Client: What is the target, and where is its binding site?

Consultant: It is the curli assembly protein CsgC from Hyphomicrobiales, possibly just one domain. The site centers on two strands and their neighboring loops.

Client: Here is the target sequence: MRHAAALLVGLAAACGAGDAVAQDGGAVATPSIAIVPTEAGVQITASAVGLGVAEIEGSVEIDRTGGSGTVTTRQNRTLKLSAGQSQDIARTALSLAKGDRISIRVVLRQGGRVVGKAEVSSGEP

And the starting 65-residue minibinder: QPYKYPWKPLKVKFEVGGKVVEVEAYLPDPKRFPKNSELPIEYDPETDEVVVRYGDGYIERYPLN

Computed backbone of the complex, before any changes:
């Protein structure tokens, strides 16, 4: 007999509107990286795009290495996103010379849990 | 002598929803990455792909796995 079926339905309903079930592996927001080559080097815009309504902490780390010297930047921003909305985490301009390398890493977190990552780097060591 | 960006080829790695793609974005023609043009690298949730839009309108798509 399905004596537990009604109770199980009740237990499923106990996760009411206030209980935001953390969906592991579910996409909540995605990173976006836009690169603009400029006269002096590069402009990098790191953004998050919402897949629904979410509060996201975006972290961006950018490294430039090579003959121009080493630059490391780190920026964090808390974003409130809606579906399809893009917001910038960081916008960075760097000078680049021939032979320099660059690495861009974006991490999106929701409640400390990583929900998206992107990395773009020059293909050469 | 052609100007070469320090990220050619570009290595791109995206992780979304537990799925990962890692590719090299190949720039075979400098016209595809001209100065002052934007190169957006984005995830398309409708197709589950990473999309690279070049400044000349060429588009590359890489499915996540």
């Amino acid at each position: 007999m399905r004596h537990a079926a009604a109770l199980l339905v009740g237990l499923a309903a106990a996760c009411g509107a206030g209980d935001a079930v953390a969906q592991d592996g579910g996409a909540v927001a995605t990173p976006s990286i836009a690169i603009v080559p400029t006269e002096a080097g590069v402009q990098i815009t790191a953004s998050a795009v919402g897949l629904g309504v979410a509060e996201i902490e975006g972290s961006v780390e950018i490294d430039r290495t090579g003959g121009s010297g080493t630059v490391t930047t780190r920026q964090n921003r808390t974003l409130k996103l809606s579906a399809g909305q893009s917001q910038d985490i960081a916008r960075t301009a760097l000078s680049l010379a021939k032979g320099d390398r660059i690495s861009i890493r974006v991490v999106l977190r929701q409640g400390g849990r990583v929900v998206g990552k992107a990395e773009v780097s020059s293909g050469e060591p | 002598q052609p100007y070469k960006y320090p990220w050619k080829p570009l290595k791109v790695k995206f992780e979304v929803g537990g799925k990962v793609v890692e590719v090299e974005a190949y720039l075979p023609d400098p016209k595809r990455f001209p100065k002052n043009s934007e190169l957006p690298i984005e995830y398309d949730p409708e197709t589950d792909e990473v999309v690279v839009r070049y400044g000349d309108g060429y588009i590359e798509r890489y499915p996540l796995n």

How do they meet?

Consultant: The binder's first strand pairs with target K117 to S121, and its third runs along target S32 to I35. All structures and binding outcomes here are computed predictions, not measurements. Each candidate is compared with the parent, the best binder so far.

Client: Binder P6 rests on target L96 and D100, while I41 pairs backbones with target I33 and packs against V120. What does P6L/I41R do to affinity?

Consultant: It lowers predicted affinity sharply, leaving no reliable pose. Arginine may suit that nonpolar patch poorly, but either substitution could be responsible.

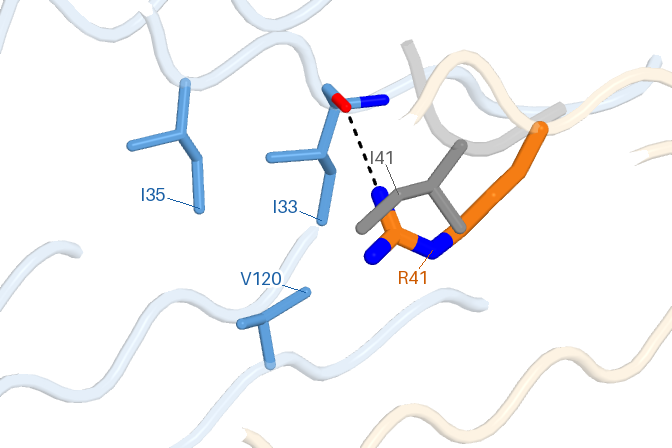
I41R beside target I33, I35 and V120, with the old side chain gray, the new one orange and target residues blue. Each close-up shows one of several predicted models, with close polar atoms joined by dashes; only those that persist from model to model count as bonds in the text.

Client: Binder K19 has no lasting target contact. Tell me if K19R compromises binding.

Consultant: Yes, predicted binding weakens. Arginine finds no steady partner either, and although binder L10 gains contact with target S122, the contacts don't explain the decline.

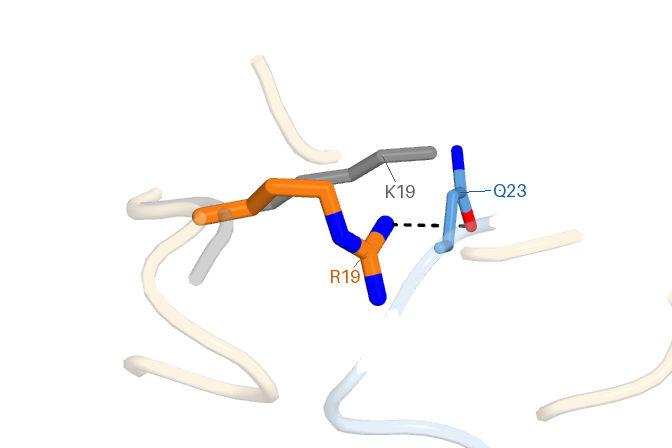
K19R near target Q23.

Client: Binder K11 pairs backbones with target S121. If the parent acquires K11R/K19R, which way would binding move?

Consultant: Upward, by prediction, making this the new parent. R11 keeps the pairing, R19 forms a salt bridge with target D24, and the pose shifts, bringing binder W7 against target A97 and K98. Since K19R alone fares worse, the benefit may depend on the combination.

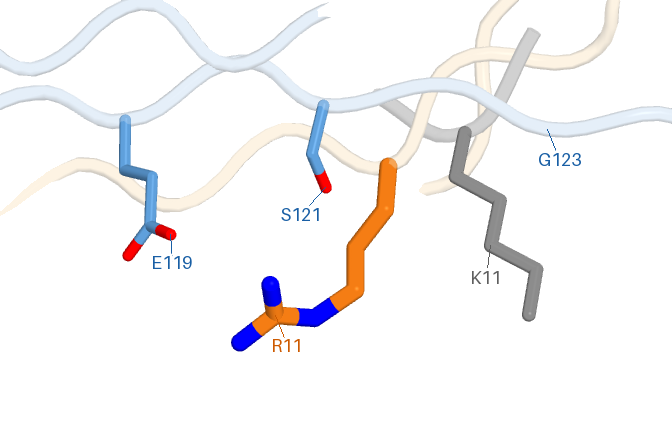
K11R with target E119, S121 and G123.

Client: Binder E15 has a backbone bond and salt bridge to target K117, and I41 bonds to target I33. Does E15K/I41T disrupt association?

Consultant: Yes, severely in the prediction, with no dependable pose. Lysine could repel target K117, and threonine offers less nonpolar surface, but their effects can't be separated.

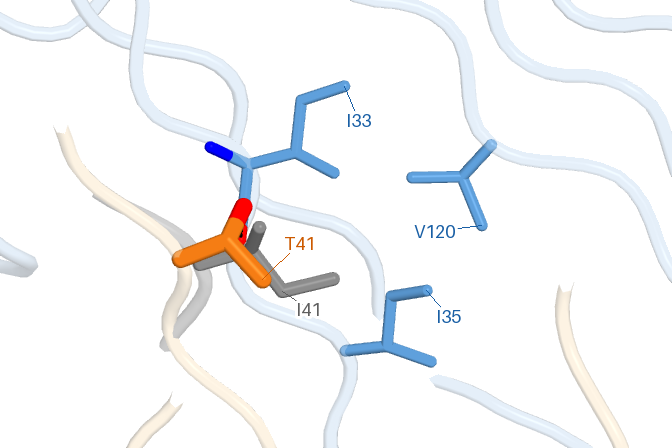
I41T among target I33, I35 and V120.

Client: Binder P6 now lacks a stable target contact. What does P6V do to affinity?

Consultant: Nothing meaningful is predicted, so the parent stays. Valine also stays clear of the target, suggesting this loop position contributes little.

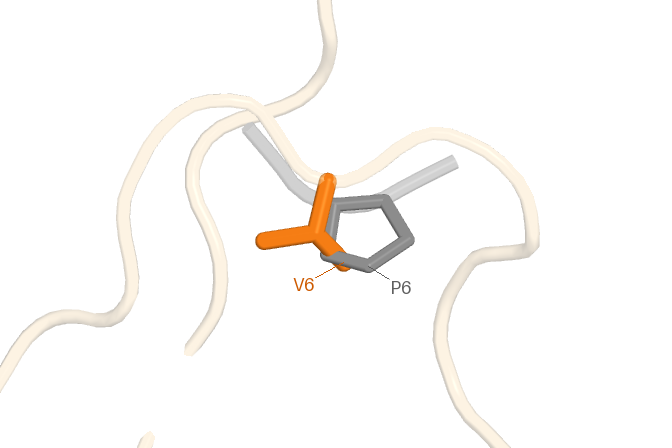
P6V, with no target residue close enough to draw.

Client: Binder L39 both pairs backbones with target I35 and packs against it. Tell me if L39Q compromises binding.

Consultant: Yes, modelled binding drops. Glutamine only grazes target I33, A34 and I35, the backbone bond disappears, and the pose moves. Leucine's nonpolar contact probably helps hold the strands together.

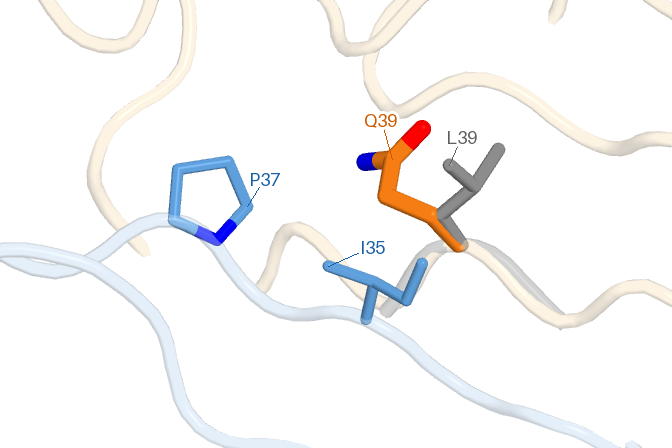
L39Q beside target I35 and P37.

Client: Binder P40 only brushes target I33 and A34. With P40V, where would binding go?

Consultant: Most likely upward, and this candidate becomes the parent. Valine packs against target A34, and the pose adjusts, moving binder W7 onto target I35 and V42. Valine favors strands and restores the backbone NH that proline lacks, which plausibly suits this paired segment.

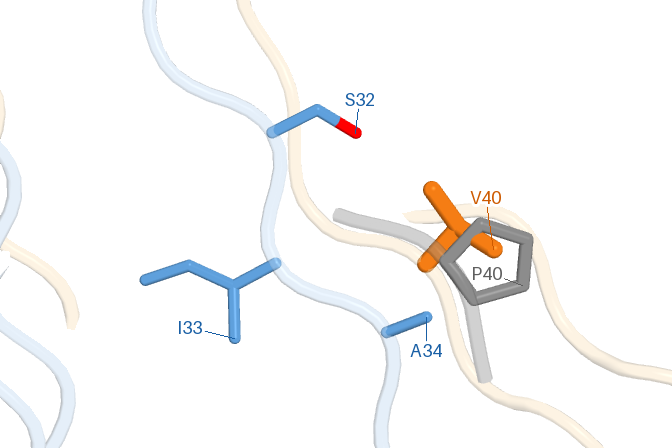
P40V alongside target S32, I33 and A34.

Client: In this parent, binder I41 bonds to target I33 and again touches V120. Does I41K disrupt association?

Consultant: Yes, predicted association falls steeply. Lysine keeps both contacts and adds a hydrogen bond involving its backbone and target S32, but the pose shifts. The likely cost is placing a charge among nonpolar side chains, which an extra bond doesn't repay.

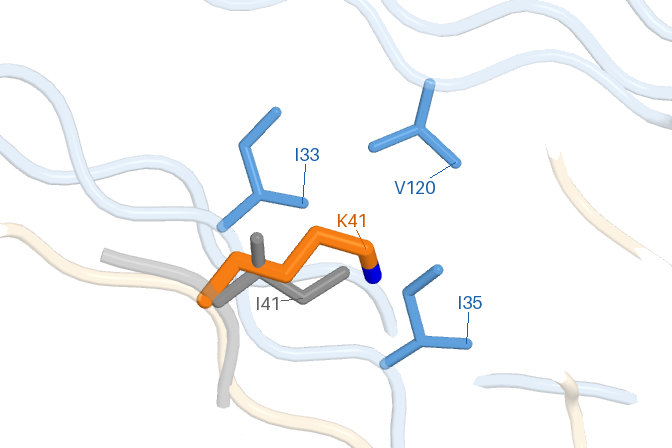
I41K among target I33, I35 and V120.

Client: Binder R11 pairs backbones with target S121. What does R11Y do to affinity?

Consultant: Predicted affinity holds steady, and the parent is kept. Tyrosine makes the same bond, which presumably depends little on the side chain.

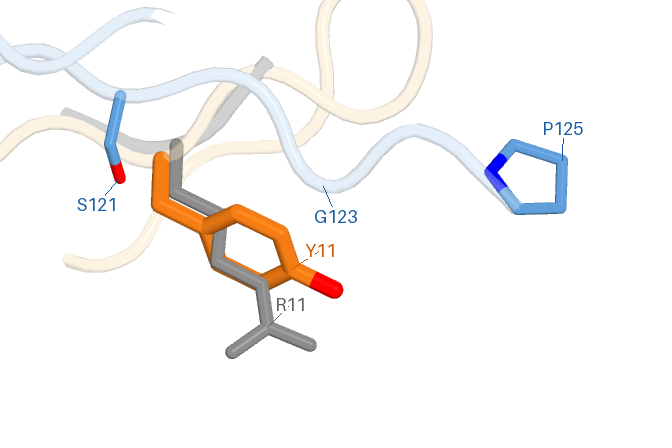
R11Y near target S121, G123 and P125.

Client: Binder G17, in a loop, has a backbone bond to target V115. Tell me if G17N compromises binding.

Consultant: No, computed binding is intact, though no better. Asparagine gives up that bond and lies against target G26 and A27, perhaps an even trade.

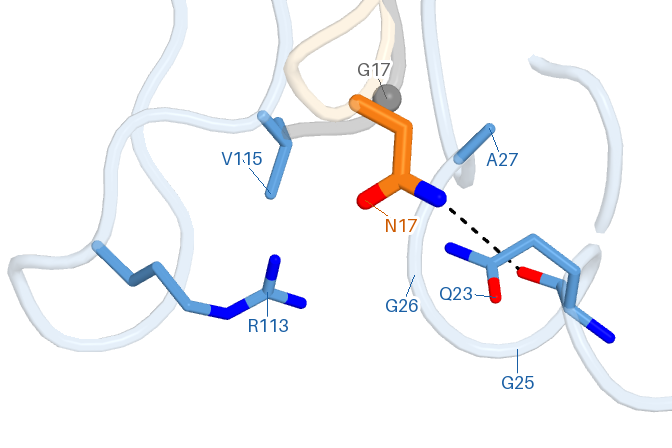
G17N with target G26, A27 and V115.

Client: Suppose R11K restores lysine at the binder position paired with target S121. Which way would binding move?

Consultant: Probably nowhere, so R11 stays. The backbone bond persists, suggesting that arginine isn't essential in this parent, whatever its earlier role.

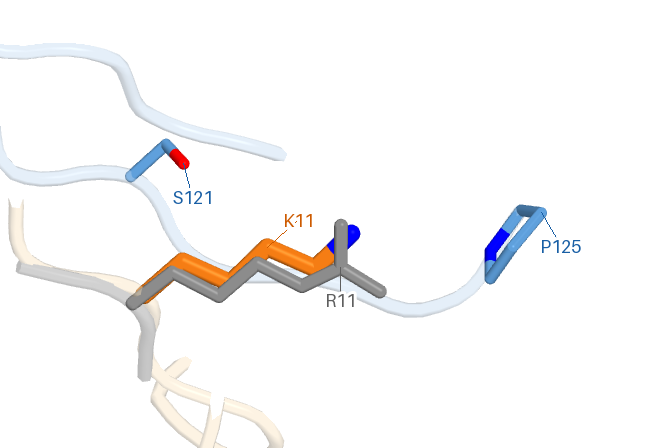
R11K near target S121 and P125.

Client: Binder L10 sits against target V120 and S122, while R19 no longer has a steady partner. Does L10T/R19H disrupt association?

Consultant: Yes, the predicted loss is large. Threonine touches target S121 and S122 but misses V120, histidine makes no lasting contact, and the pose changes. Losing leucine's nonpolar cover is a plausible cause, though R19H may contribute.

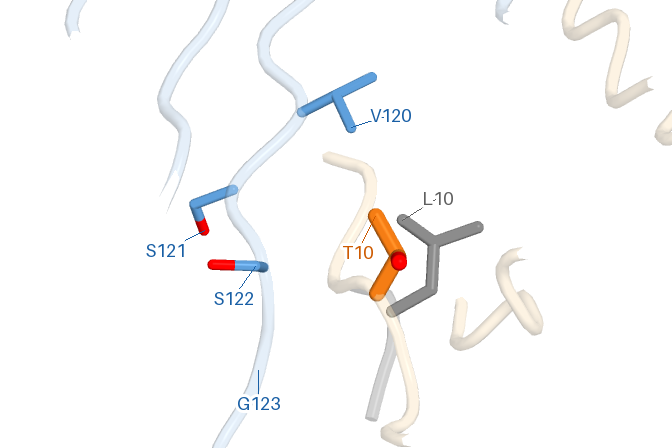
L10T beside target V120, S121, S122 and G123.

Client: Binder P34 skims target P37, and I41 contacts target I33 and V120. What does P34M/I41E do to affinity?

Consultant: It lowers modelled affinity. Methionine has no stable contact, and in a shifted pose glutamate keeps the bond to target I33 and adds one to S32, but loses V120. That fits a dislike of charge here, although P34M clouds the attribution.

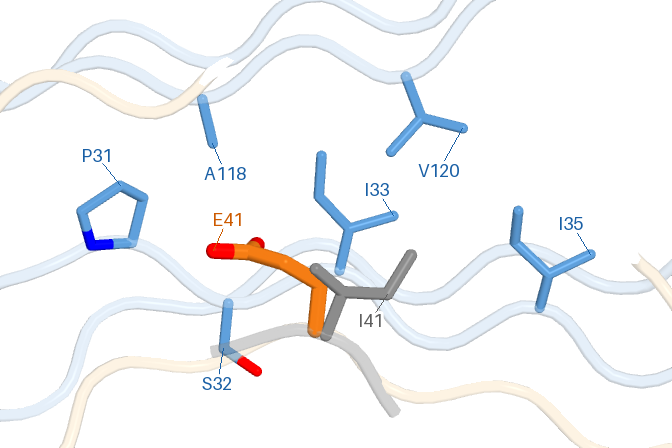
I41E with target S32, I33, I35 and V120.

Client: Binder Y5 has no persistent target contact, and R11 pairs with target S121. Tell me if Y5H/R11K compromises binding.

Consultant: No, it is predicted to stay level, and the parent stands. Histidine remains unengaged and lysine preserves the pairing, so little apparently changes.

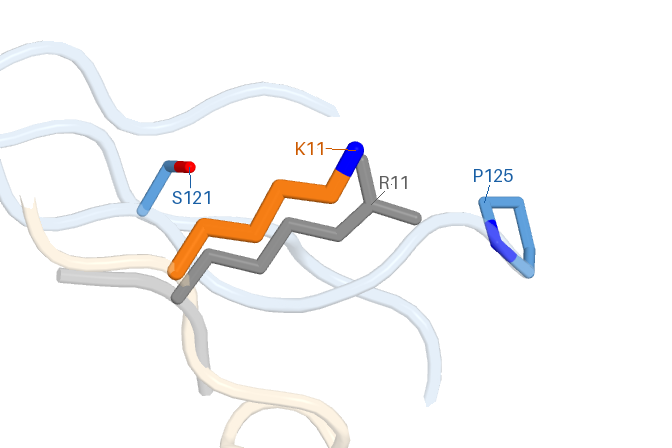
R11K with target S121 and P125.

Client: Binder Y43 leans on target T30. If the parent acquires Y43F, where would binding go?

Consultant: Upward, in the prediction, giving a new parent. Phenylalanine keeps that contact, and dropping the hydroxyl may make the ring easier to bury. Binder W7 returns to target A97 and K98, but it does so in weaker candidates too, so that is no clear explanation.

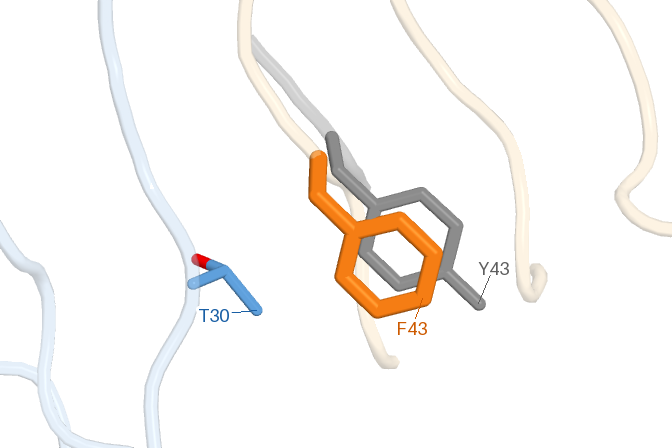
Y43F beside target T30.

Client: Binder S37, in a loop, is barely within reach of target P37. Does S37P disrupt association?

Consultant: No, predicted association is unaffected, and serine stays. Proline settles against target P37, while binder W7 loses target A97 and K98, possibly offsetting any benefit.

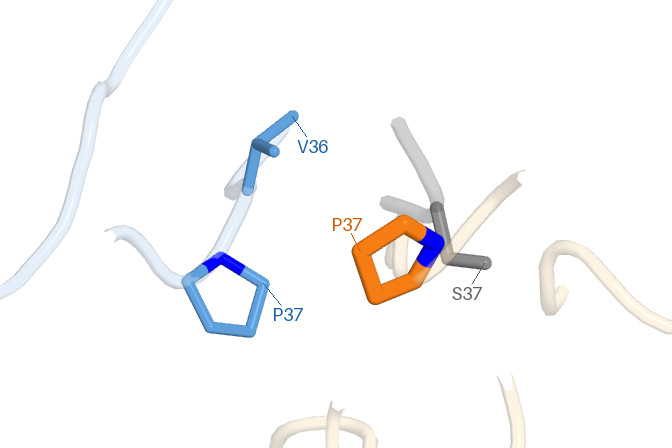
S37P near target V36 and P37.

Client: Neither binder V23 nor R32 holds a target contact. What does V23F/R32K do to affinity?

Consultant: Nothing meaningful is expected, and neither is retained. Both new side chains remain away from the target, which likely accounts for it.

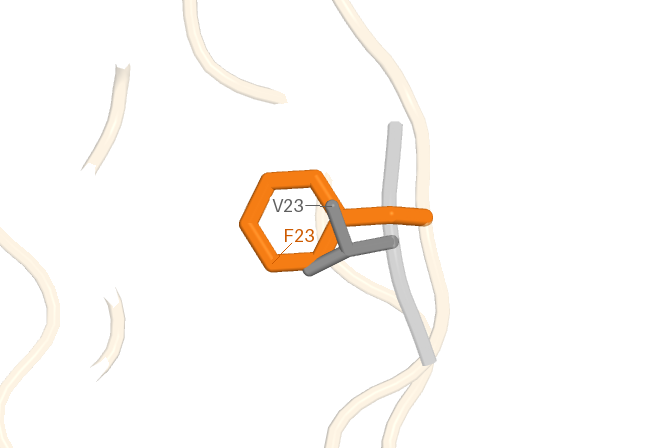
V23F, with no target residue near enough to show.

Client: Binder P6 still lacks a steady partner. Tell me if P6V compromises binding in this parent.

Consultant: No, predicted binding is unchanged, so proline remains. Valine again makes no lasting contact, consistent with a peripheral position.

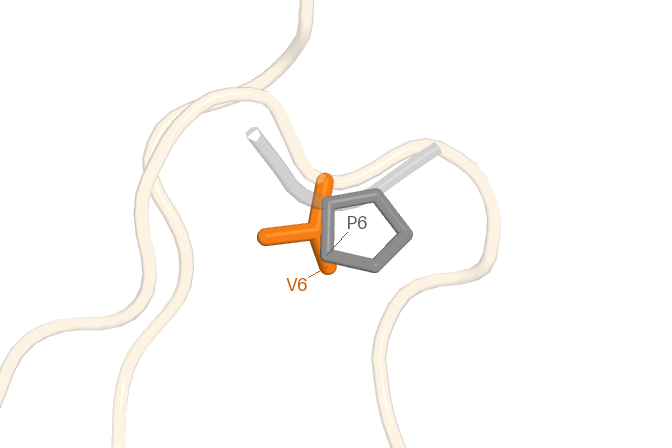
P6V, without any target residue in drawing range.

Client: Binder V16 packs against target A27 and T30. With V16A, which way would binding move?

Consultant: It probably stays flat, leaving the parent in place. Alanine only grazes those residues and target V115, and binder G17 loses its bond to V115. This end of the strand seems forgiving.

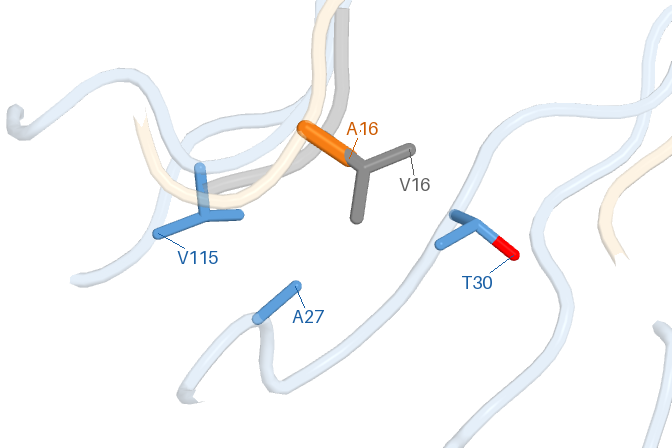
V16A with target A27, T30 and V115.

Client: Which design is best overall?

Consultant: The one carrying K11R/K19R/P40V/Y43F, with a confidently modelled interface and predicted binding far better than at the start. Its sequence is: QPYKYPWKPLRVKFEVGGRVVEVEAYLPDPKRFPKNSELVIEFDPETDEVVVRYGDGYIERYPLN

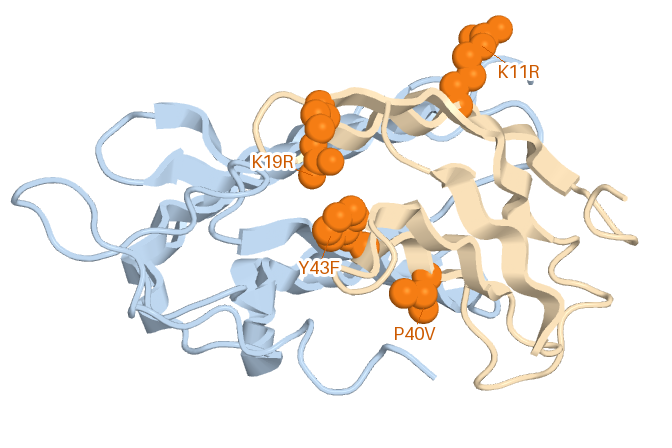
The final complex, with the target pale blue, the binder pale orange and side chains that differ from the start as orange spheres.

Client: What does this target want from a binder?

Consultant: The predictions favor two paired strands supported by nonpolar side chains. Binder positions 11, 13 and 15 pair backbones with target S121, E119 and K117, and position 11 accepts arginine, lysine or tyrosine. Binder L39 and I41 pair with target I35 and I33. The favored side chains along that strand are leucine at 39, valine rather than proline at 40, isoleucine at 41, and phenylalanine rather than tyrosine at 43.

Binder L10 and V12 cover target V120, F14 meets target P31 and A118, and W7 and K8 lie against the target loop around L96, though W7, K8, V12 and F14 are never varied. Binder positions 5, 6, 16, 17, 23, 32 and 37 tolerate the substitutions tried.

The predictions argue against glutamine at binder position 39 and charge at 41, most clearly lysine. Threonine at 10 or 41 and lysine at 15 also look risky, though each appears only alongside another substitution.